# Editing an antibody against a transposon-transfer assisting protein

The target is the transposon-transfer assisting protein from Oscillospiraceae.

Target sequence: MNFNHEELMLMMLYNTGTRLGLVQELRLMQCYLMPDETALRELSENVIDKLKLLTDEQFAEIEFPMD

Starting antibody Fv, with VH and VL each numbered sequentially: VH: QVQLQQSGPRLVRPSQTLSLTCAISGDSSSSYVILWSWIRQSPSRGLEWLGRTYYLSSHINDYAVSVKSRITVNPDTSRNQFTLQLNSVTPEDTALYYCARTLNLQTQFDIWGQGTLVTVSS VL: QSALTQPASVSGSPGQSITISCTGTSSDVGYFNDVSWYQQHPDKAPKVLLYERNKRPSGVSSRFSGSKSGNTASLTISGLQAEDQADYHCSSLARLRRPVFGGGTKLTVL

Predicted complex (target, then binder):
Amino acid sequence: MNFNHEELMLMMLYNTGTRLGLVQELRLMQCYLMPDETALRELSENVIDKLKLLTDEQFAEIEFPMD
Amino acid sequence: QVQLQQSGPRLVRPSQTLSLTCAISGDSSSSYVILWSWIRQSPSRGLEWLGRTYYLSSHINDYAVSVKSRITVNPDTSRNQFTLQLNSVTPEDTALYYCARTLNLQTQFDIWGQGTLVTVSS
Amino acid sequence: QSALTQPASVSGSPGQSITISCTGTSSDVGYFNDVSWYQQHPDKAPKVLLYERNKRPSGVSSRFSGSKSGNTASLTISGLQAEDQADYHCSSLARLRRPVFGGGTKLTVL
Repeated sequence: MNFNHEELMLMMLYNTGTRLGLVQELRLMQCYLMPDETALRELSENVIDKLKLLTDEQFAEIEFPMD
Repeated sequence: QVQLQQSGPRLVRPSQTLSLTCAISGDSSSSYVILWSWIRQSPSRGLEWLGRTYYLSSHINDYAVSVKSRITVNPDTSRNQFTLQLNSVTPEDTALYYCARTLNLQTQFDIWGQGTLVTVSS
Repeated sequence: QSALTQPASVSGSPGQSITISCTGTSSDVGYFNDVSWYQQHPDKAPKVLLYERNKRPSGVSSRFSGSKSGNTASLTISGLQAEDQADYHCSSLARLRRPVFGGGTKLTVL
């Protein structure tokens, strides 16, 4: 499973330490989106779809870029 | 190093819009997401985060629930600045306003502007 | 009023150690518990002292240290000095990783 740069950044922004926690935070964020914020809705939906295909172990192995 | 310089009016009448600008100077190049926030401080409320703007595929804003209906934070990348607009102000919006940065999606505000005391009064 | 509770004031004498607490609820802070601490002198902007509970930025004295137990974070200042007299604010992340602040603590050095 490959995440692009924008997907990784969104995951870092909302990461709670667990895969299911991250999905829950992204779903909560989606409830606050305005109708014209379609780019963030689509990006978050793509991330959620990919996260649902992972195991918790696979999620724990994701390396996030750090400066 | 990066510095934040604030500007804007210090006196605003009730029902008008409070507008502040935060200018970013120094080396701000980065390959990761930087969050630009507005925070205010008053004796009765202490420090209060108002909202932030960042770029991720598009410009994105995230606002505190308490001000969401009245606030806009606008990035201006061509002038290397961002602005705060708070509509329909009342005397309860009188506060010391700060802009601040969060780098690398860390939890801290590592750079703050100098602060602008805005008084809302007739 | 804030999601994080700090004592309104603490005091100490030069050379002593003091601790300032910051307590949150488990629903607001327990899952997303990245605590930072800020020092604010009169008429100055806040300055970060600690982030991620206990990490110090470059240039911050090792006299400032942090710890956490349950939903309470603590800032400890050892070897208290006159210039430590200031306001101290804790901050953490609430839902949607939105910053929240404690009410602040005024430290008096006697």

All structures and binding changes described here are computational predictions, not experimental observations.

## 1. VL F32Y

VL F32Y, in CDR-L1, performs about the same as the starting design in silico. The phenylalanine has no consistent contact with the target, while tyrosine, longer by a hydroxyl group, reaches T16 of the target. That extra touch brings no clear benefit, and the edit is not kept.

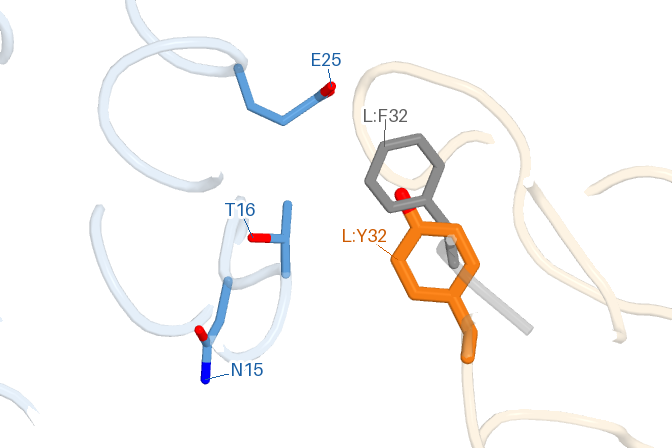
VL F32Y near target N15, T16 and E25, with the old side chain in gray, the new one in orange and target residues in blue. In every panel, a dashed line is a polar contact in that particular model; a bond that most other predictions lack is treated as absent in the text.

## 2. VH L56F/L105I

Editing CDR-H2 and CDR-H3 together, VH L56F/L105I underperforms the starting design in silico. VH L56 normally rests against E6, L10 and L43 in the target's helices, and VH L105 meets target M12. The variant cannot be placed reliably on the target. A bulkier ring or a differently branched side chain may spoil the fit, but their effects cannot be separated, and both edits are dropped.

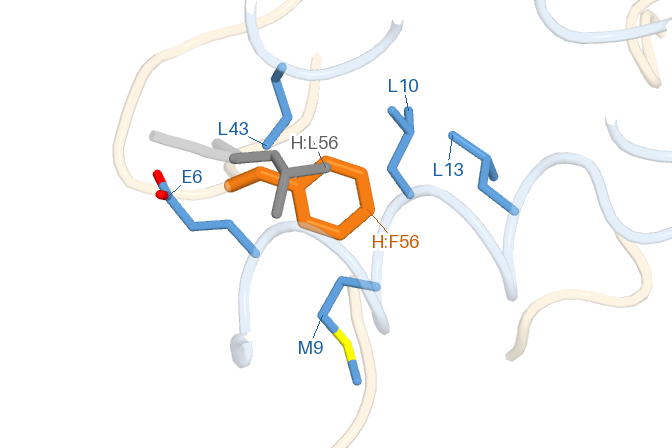
VH L56F with target E6, M9, L10, L13 and L43.

## 3. VL A94M

In CDR-L3, VL A94M leaves predicted performance essentially unchanged. Neither alanine nor the longer methionine keeps in touch with the target, so the added hydrophobic surface probably has nothing to bind. The starting design stays.

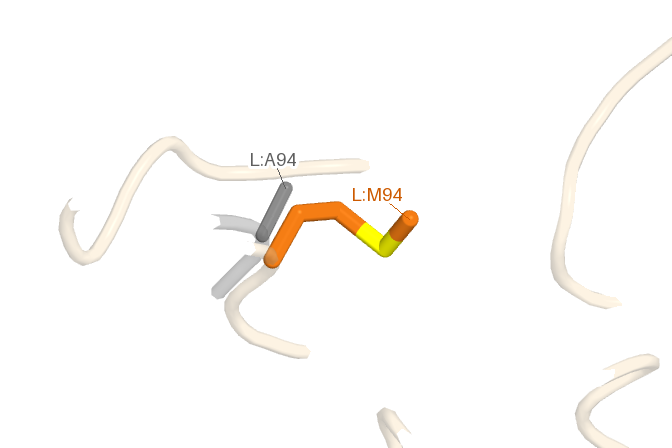
VL A94M, with no target residue close enough to be drawn.

## 4. VH S57L/VL R95N

The pair VH S57L/VL R95N underperforms the starting design by a wide margin in silico. Before the edits, VH S57 in CDR-H2 only grazes target E6 and L43, while VL R95 in CDR-L3 lies against target L28. Afterward, the modelled binding position is too uncertain to read contacts from. This variant alone cannot say which edit is responsible, and it is set aside.

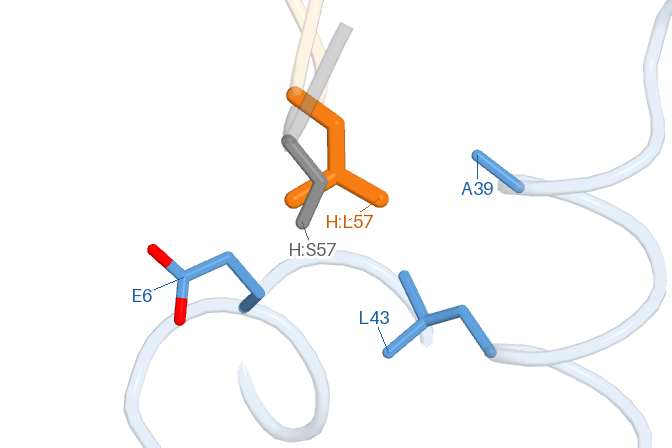
VH S57L, one edit of the pair, with target E6, A39 and L43.

## 5. VH S57L

On its own, VH S57L greatly outperforms the starting design in silico and becomes the best design so far. Where serine skims the surface, leucine settles against target E6, A39 and L43, and nearby VH I60 gains contact with target E37. A larger nonpolar side chain plausibly covers this helical patch in a way that small, polar serine cannot.

The result also points to VL R95N as the damaging edit in the previous variant. Asparagine lacks arginine's reach and charge, and either could matter there.

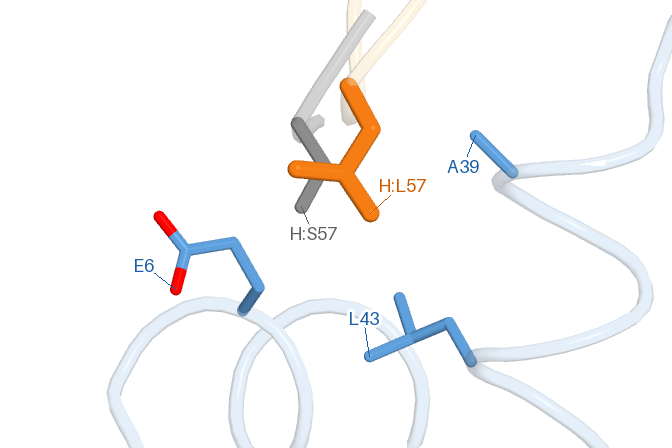
VH S57L with target E6, A39 and L43.

## 6. VH I60P

With VH I60P in CDR-H2, the antibody heavily underperforms the best design so far in silico. Isoleucine contacts target E37 and L40, whereas the proline variant has no dependable modelled position. Proline removes the branched side chain and restricts the backbone, so it may also distort the loop that carries VH L56 and L57. Isoleucine stays.

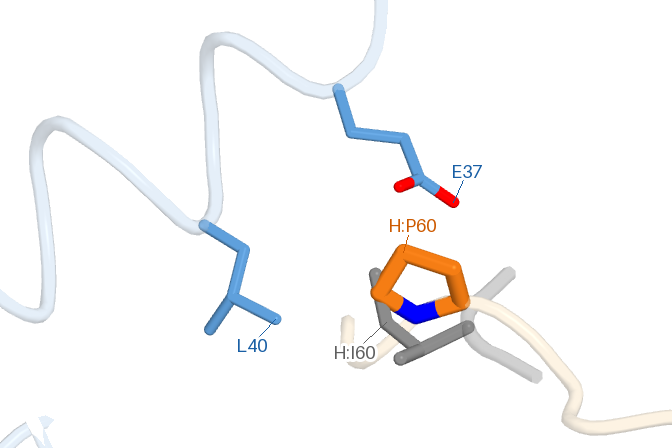
VH I60P beside target E37 and L40.

## 7. VH Y32K

The CDR-H1 edit VH Y32K underperforms in silico and is not kept. Tyrosine lies against target M9 and the target's tail, P65, M66 and D67, hydrogen bonding to the backbone of M66 and D67. Lysine touches target M12, M66 and D67, but gives up the hydrogen bonds and the M9 and P65 contacts. A positive charge near the acidic tail apparently cannot replace a broad ring with a polar tip.

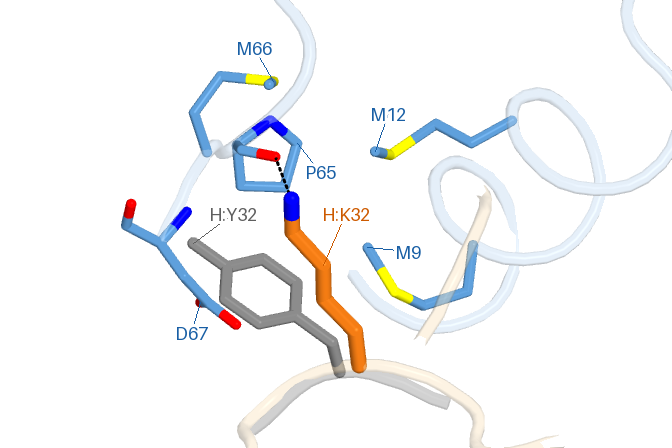
VH Y32K with target M9, M12, P65, M66 and D67.

## 8. VL L96K

VL L96K, in CDR-L3, sharply underperforms the best design so far in silico. Leucine nestles among target Y14, L28, M29 and Y32, while its backbone hydrogen bonds to target E25. With lysine, no trustworthy arrangement of the complex emerges. The likely problem is the cost of burying a charge among aromatic and nonpolar side chains, and leucine is retained.

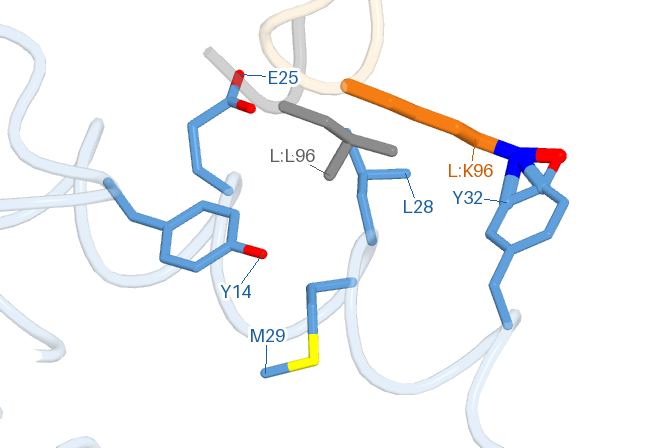
VL L96K with target Y14, E25, L28, M29 and Y32.

## 9. VH L103K/L105P

The CDR-H3 pair VH L103K/L105P outperforms the best design so far in silico, and both edits are carried forward. VH position 103 makes no lasting target contact as either leucine or lysine. VH L105, which by this stage rests on target L13, gives way to a proline against target M12, while VH N104 picks up the contact with L13.

Proline may hold the loop in a useful shape, and lysine may suit a position away from the target. Neither edit is tested alone, so the credit belongs to the pair.

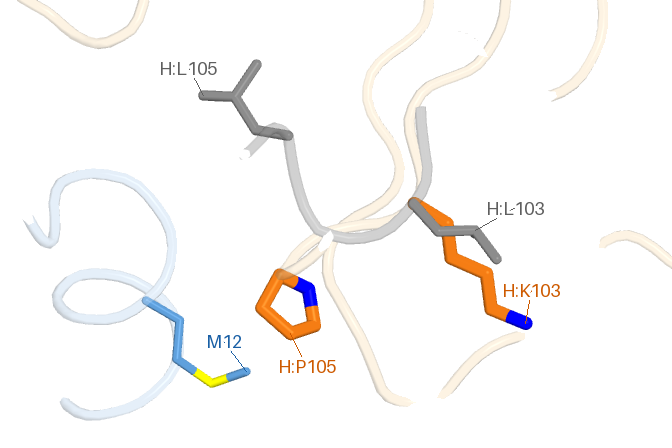
VH L103K/L105P with target M12, the old binder laid onto the new pose.

## 10. VL R97W

Back in CDR-L3, VL R97W underperforms severely in silico and is discarded. Arginine hydrogen bonds to the backbone of target L13 and N15 and leans on Y14 and N15. Tryptophan only touches target L13, and VH Y32 also loses contact with target M9. The large, rigid ring seems poorly suited to a site that offers backbone hydrogen bonds to a slimmer polar group.

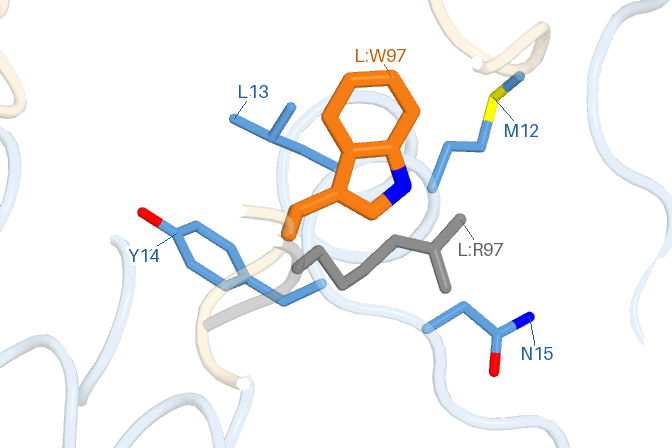
VL R97W with target M12, L13, Y14 and N15.

## 11. VH L57W

A larger side chain in CDR-H2, VH L57W, strongly underperforms the best design so far in silico. Tryptophan meets the same target residues as leucine, E6, A39 and L43, so the local contacts do not explain the drop. Elsewhere, VL R95 loses its contact and salt bridge with target E25. The extra bulk may shift how the whole antibody sits, and leucine remains in place.

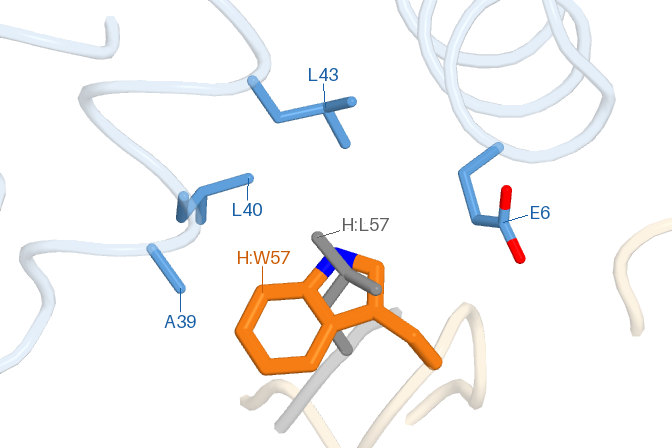
VH L57W with target E6, A39, L40 and L43.

## 12. VH N61H

VH N61H, also in CDR-H2, outperforms in silico and joins the best design so far. Asparagine has no regular partner on the target, but histidine rests against target M34 and forms a backbone hydrogen bond to target E37. VH Y63, in the framework, now reaches M34 too, and VH L56 gains target L40. The ring may help seat this stretch of VH against the target's loop, widening the interface.

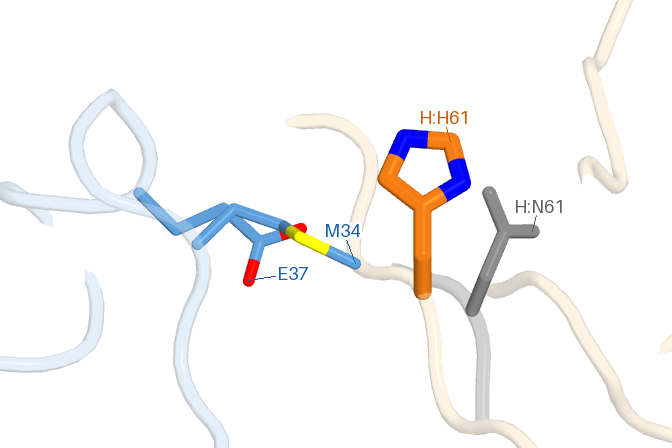
VH N61H beside target M34 and E37.

## 13. VL L96Y

Compared with the best design so far, VL L96Y underperforms in silico and is dropped. Tyrosine preserves the contacts with target Y14, L28, M29 and Y32, along with the backbone hydrogen bond to E25, so the contacts offer no explanation. Taken with the lysine result, this suggests that the hollow prefers a moderately sized, fully nonpolar side chain.

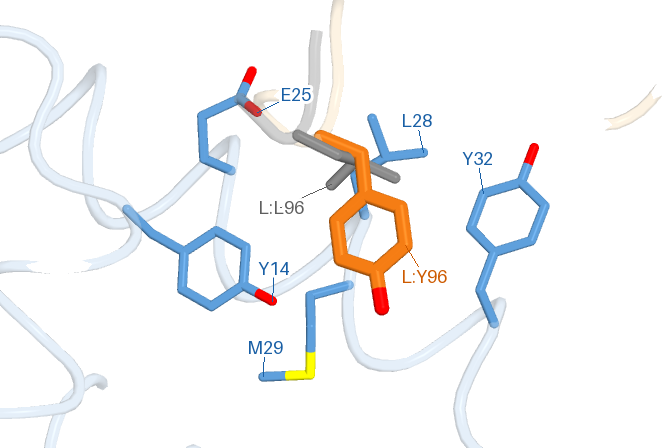
VL L96Y with target Y14, E25, L28, M29 and Y32.

## 14. VL R97N

VL R97N roughly ties the best design so far in silico. Asparagine loses arginine's contact with target Y14 but still hydrogen bonds to the backbone of target L13 and N15. Meanwhile, VH P105 gains target M66, and VH Y32 loses its hydrogen bonds to the backbone of target P65 and D67. Set beside the tryptophan result, this suggests that hydrogen bonding matters more than charge at VL position 97. With no clear gain, arginine stays.

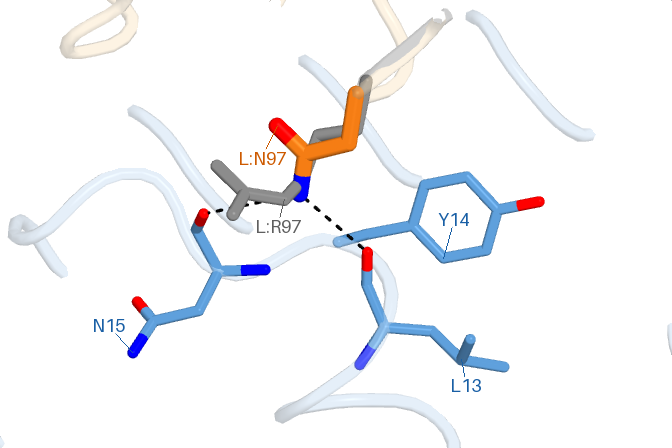
VL R97N with target L13, Y14 and N15.

## 15. VH S31Q/N104D

Predicted performance holds about level with VH S31Q/N104D, in CDR-H1 and CDR-H3. VH position 31 keeps its hydrogen bond to target H5, which uses the backbone and so need not depend on the side chain. Aspartate at VH position 104 touches target L13, as the similarly shaped asparagine does. VL Y31 gains target T16 and VL L96 adds contact with target E25, while VH V33 loses target M9. Neither edit is adopted.

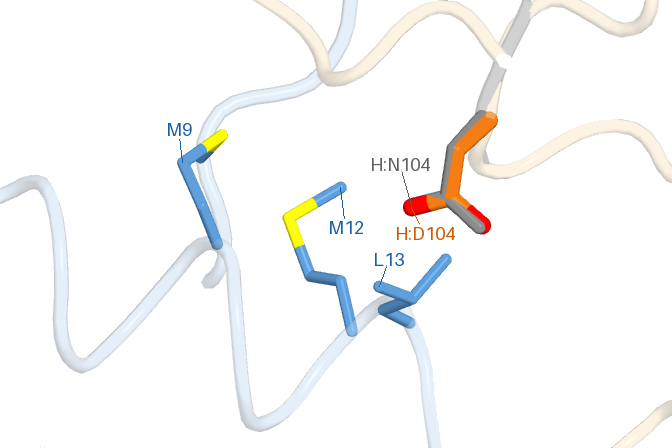
VH N104D with target M9, M12 and L13.

## 16. VH N104E/VL R97K

The combination VH N104E/VL R97K is on a par with the best design so far in silico. Glutamate maintains the contact with target L13. Lysine retains target Y14 and the hydrogen bond to the backbone of N15, but not the one to L13. VL L96 adds contact with target E25, while VH Y32 loses target M66 and its hydrogen bonds to the backbone of P65 and D67. The new side chains seem to do enough of the old jobs to be tolerated together, but they are not carried forward.

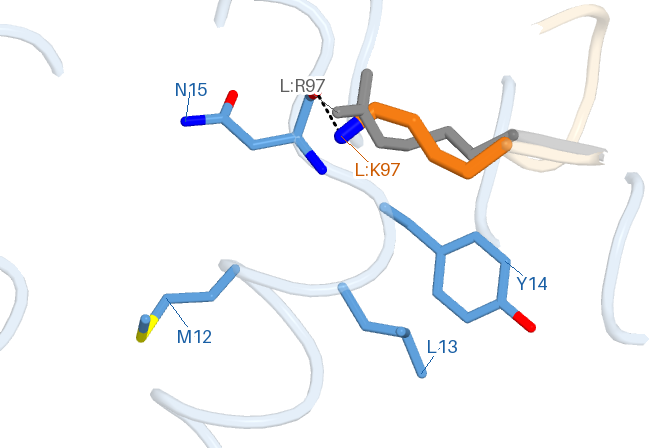
VL R97K with target M12, L13, Y14 and N15.

## The final design

The best design overall carries VH S57L/N61H/L103K/L105P, with VL unchanged. It far outperforms the starting design in silico, and its interface is predicted with confidence.

Final sequence: VH: QVQLQQSGPRLVRPSQTLSLTCAISGDSSSSYVILWSWIRQSPSRGLEWLGRTYYLLSHIHDYAVSVKSRITVNPDTSRNQFTLQLNSVTPEDTALYYCARTKNPQTQFDIWGQGTLVTVSS VL: QSALTQPASVSGSPGQSITISCTGTSSDVGYFNDVSWYQQHPDKAPKVLLYERNKRPSGVSSRFSGSKSGNTASLTISGLQAEDQADYHCSSLARLRRPVFGGGTKLTVL

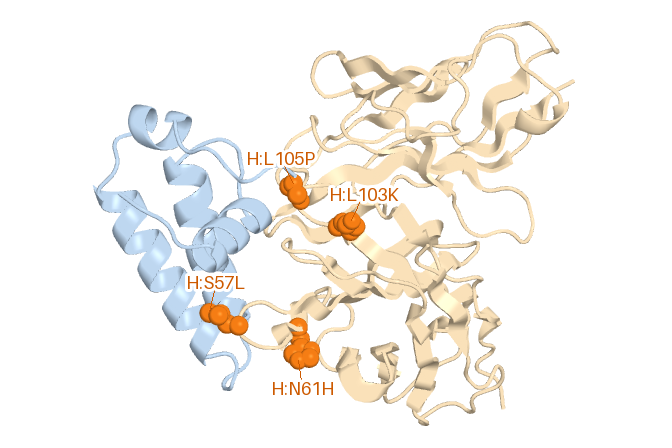
The whole final complex, with the target in pale blue, the binder in pale orange and side chains that differ from the start as orange spheres.

## What this target wants from a binder

The predictions favor medium-sized hydrophobic side chains against the target's helices. VH L56, L57 and I60 cover the patch around target L10, A39, L40 and L43, with leucine preferred to both serine and tryptophan at VH position 57. VL L96 fills the hollow formed by target Y14, L28, M29 and Y32. In CDR-H3, VH P105 against target M12 is favored together with VH K103.

At the target's loops and tail, the predictions favor rings and hydrogen bonds: VH Y32 against target P65 to D67, and VH H61 against target M34 and E37. VL position 97 appears to need a slim hydrogen bond donor for the target backbone around N15, such as arginine or asparagine, or lysine in the pair tested. VL R95 is worth keeping for its contact with target L28 and its salt bridge to E25.

The edits to avoid, by these predictions, are lysine or tyrosine at VL position 96, asparagine at VL 95, lysine at VH 32, proline at VH 60, and tryptophan at VH 57 or VL 97. A bigger side chain can touch all the same target residues and still give weaker predicted binding.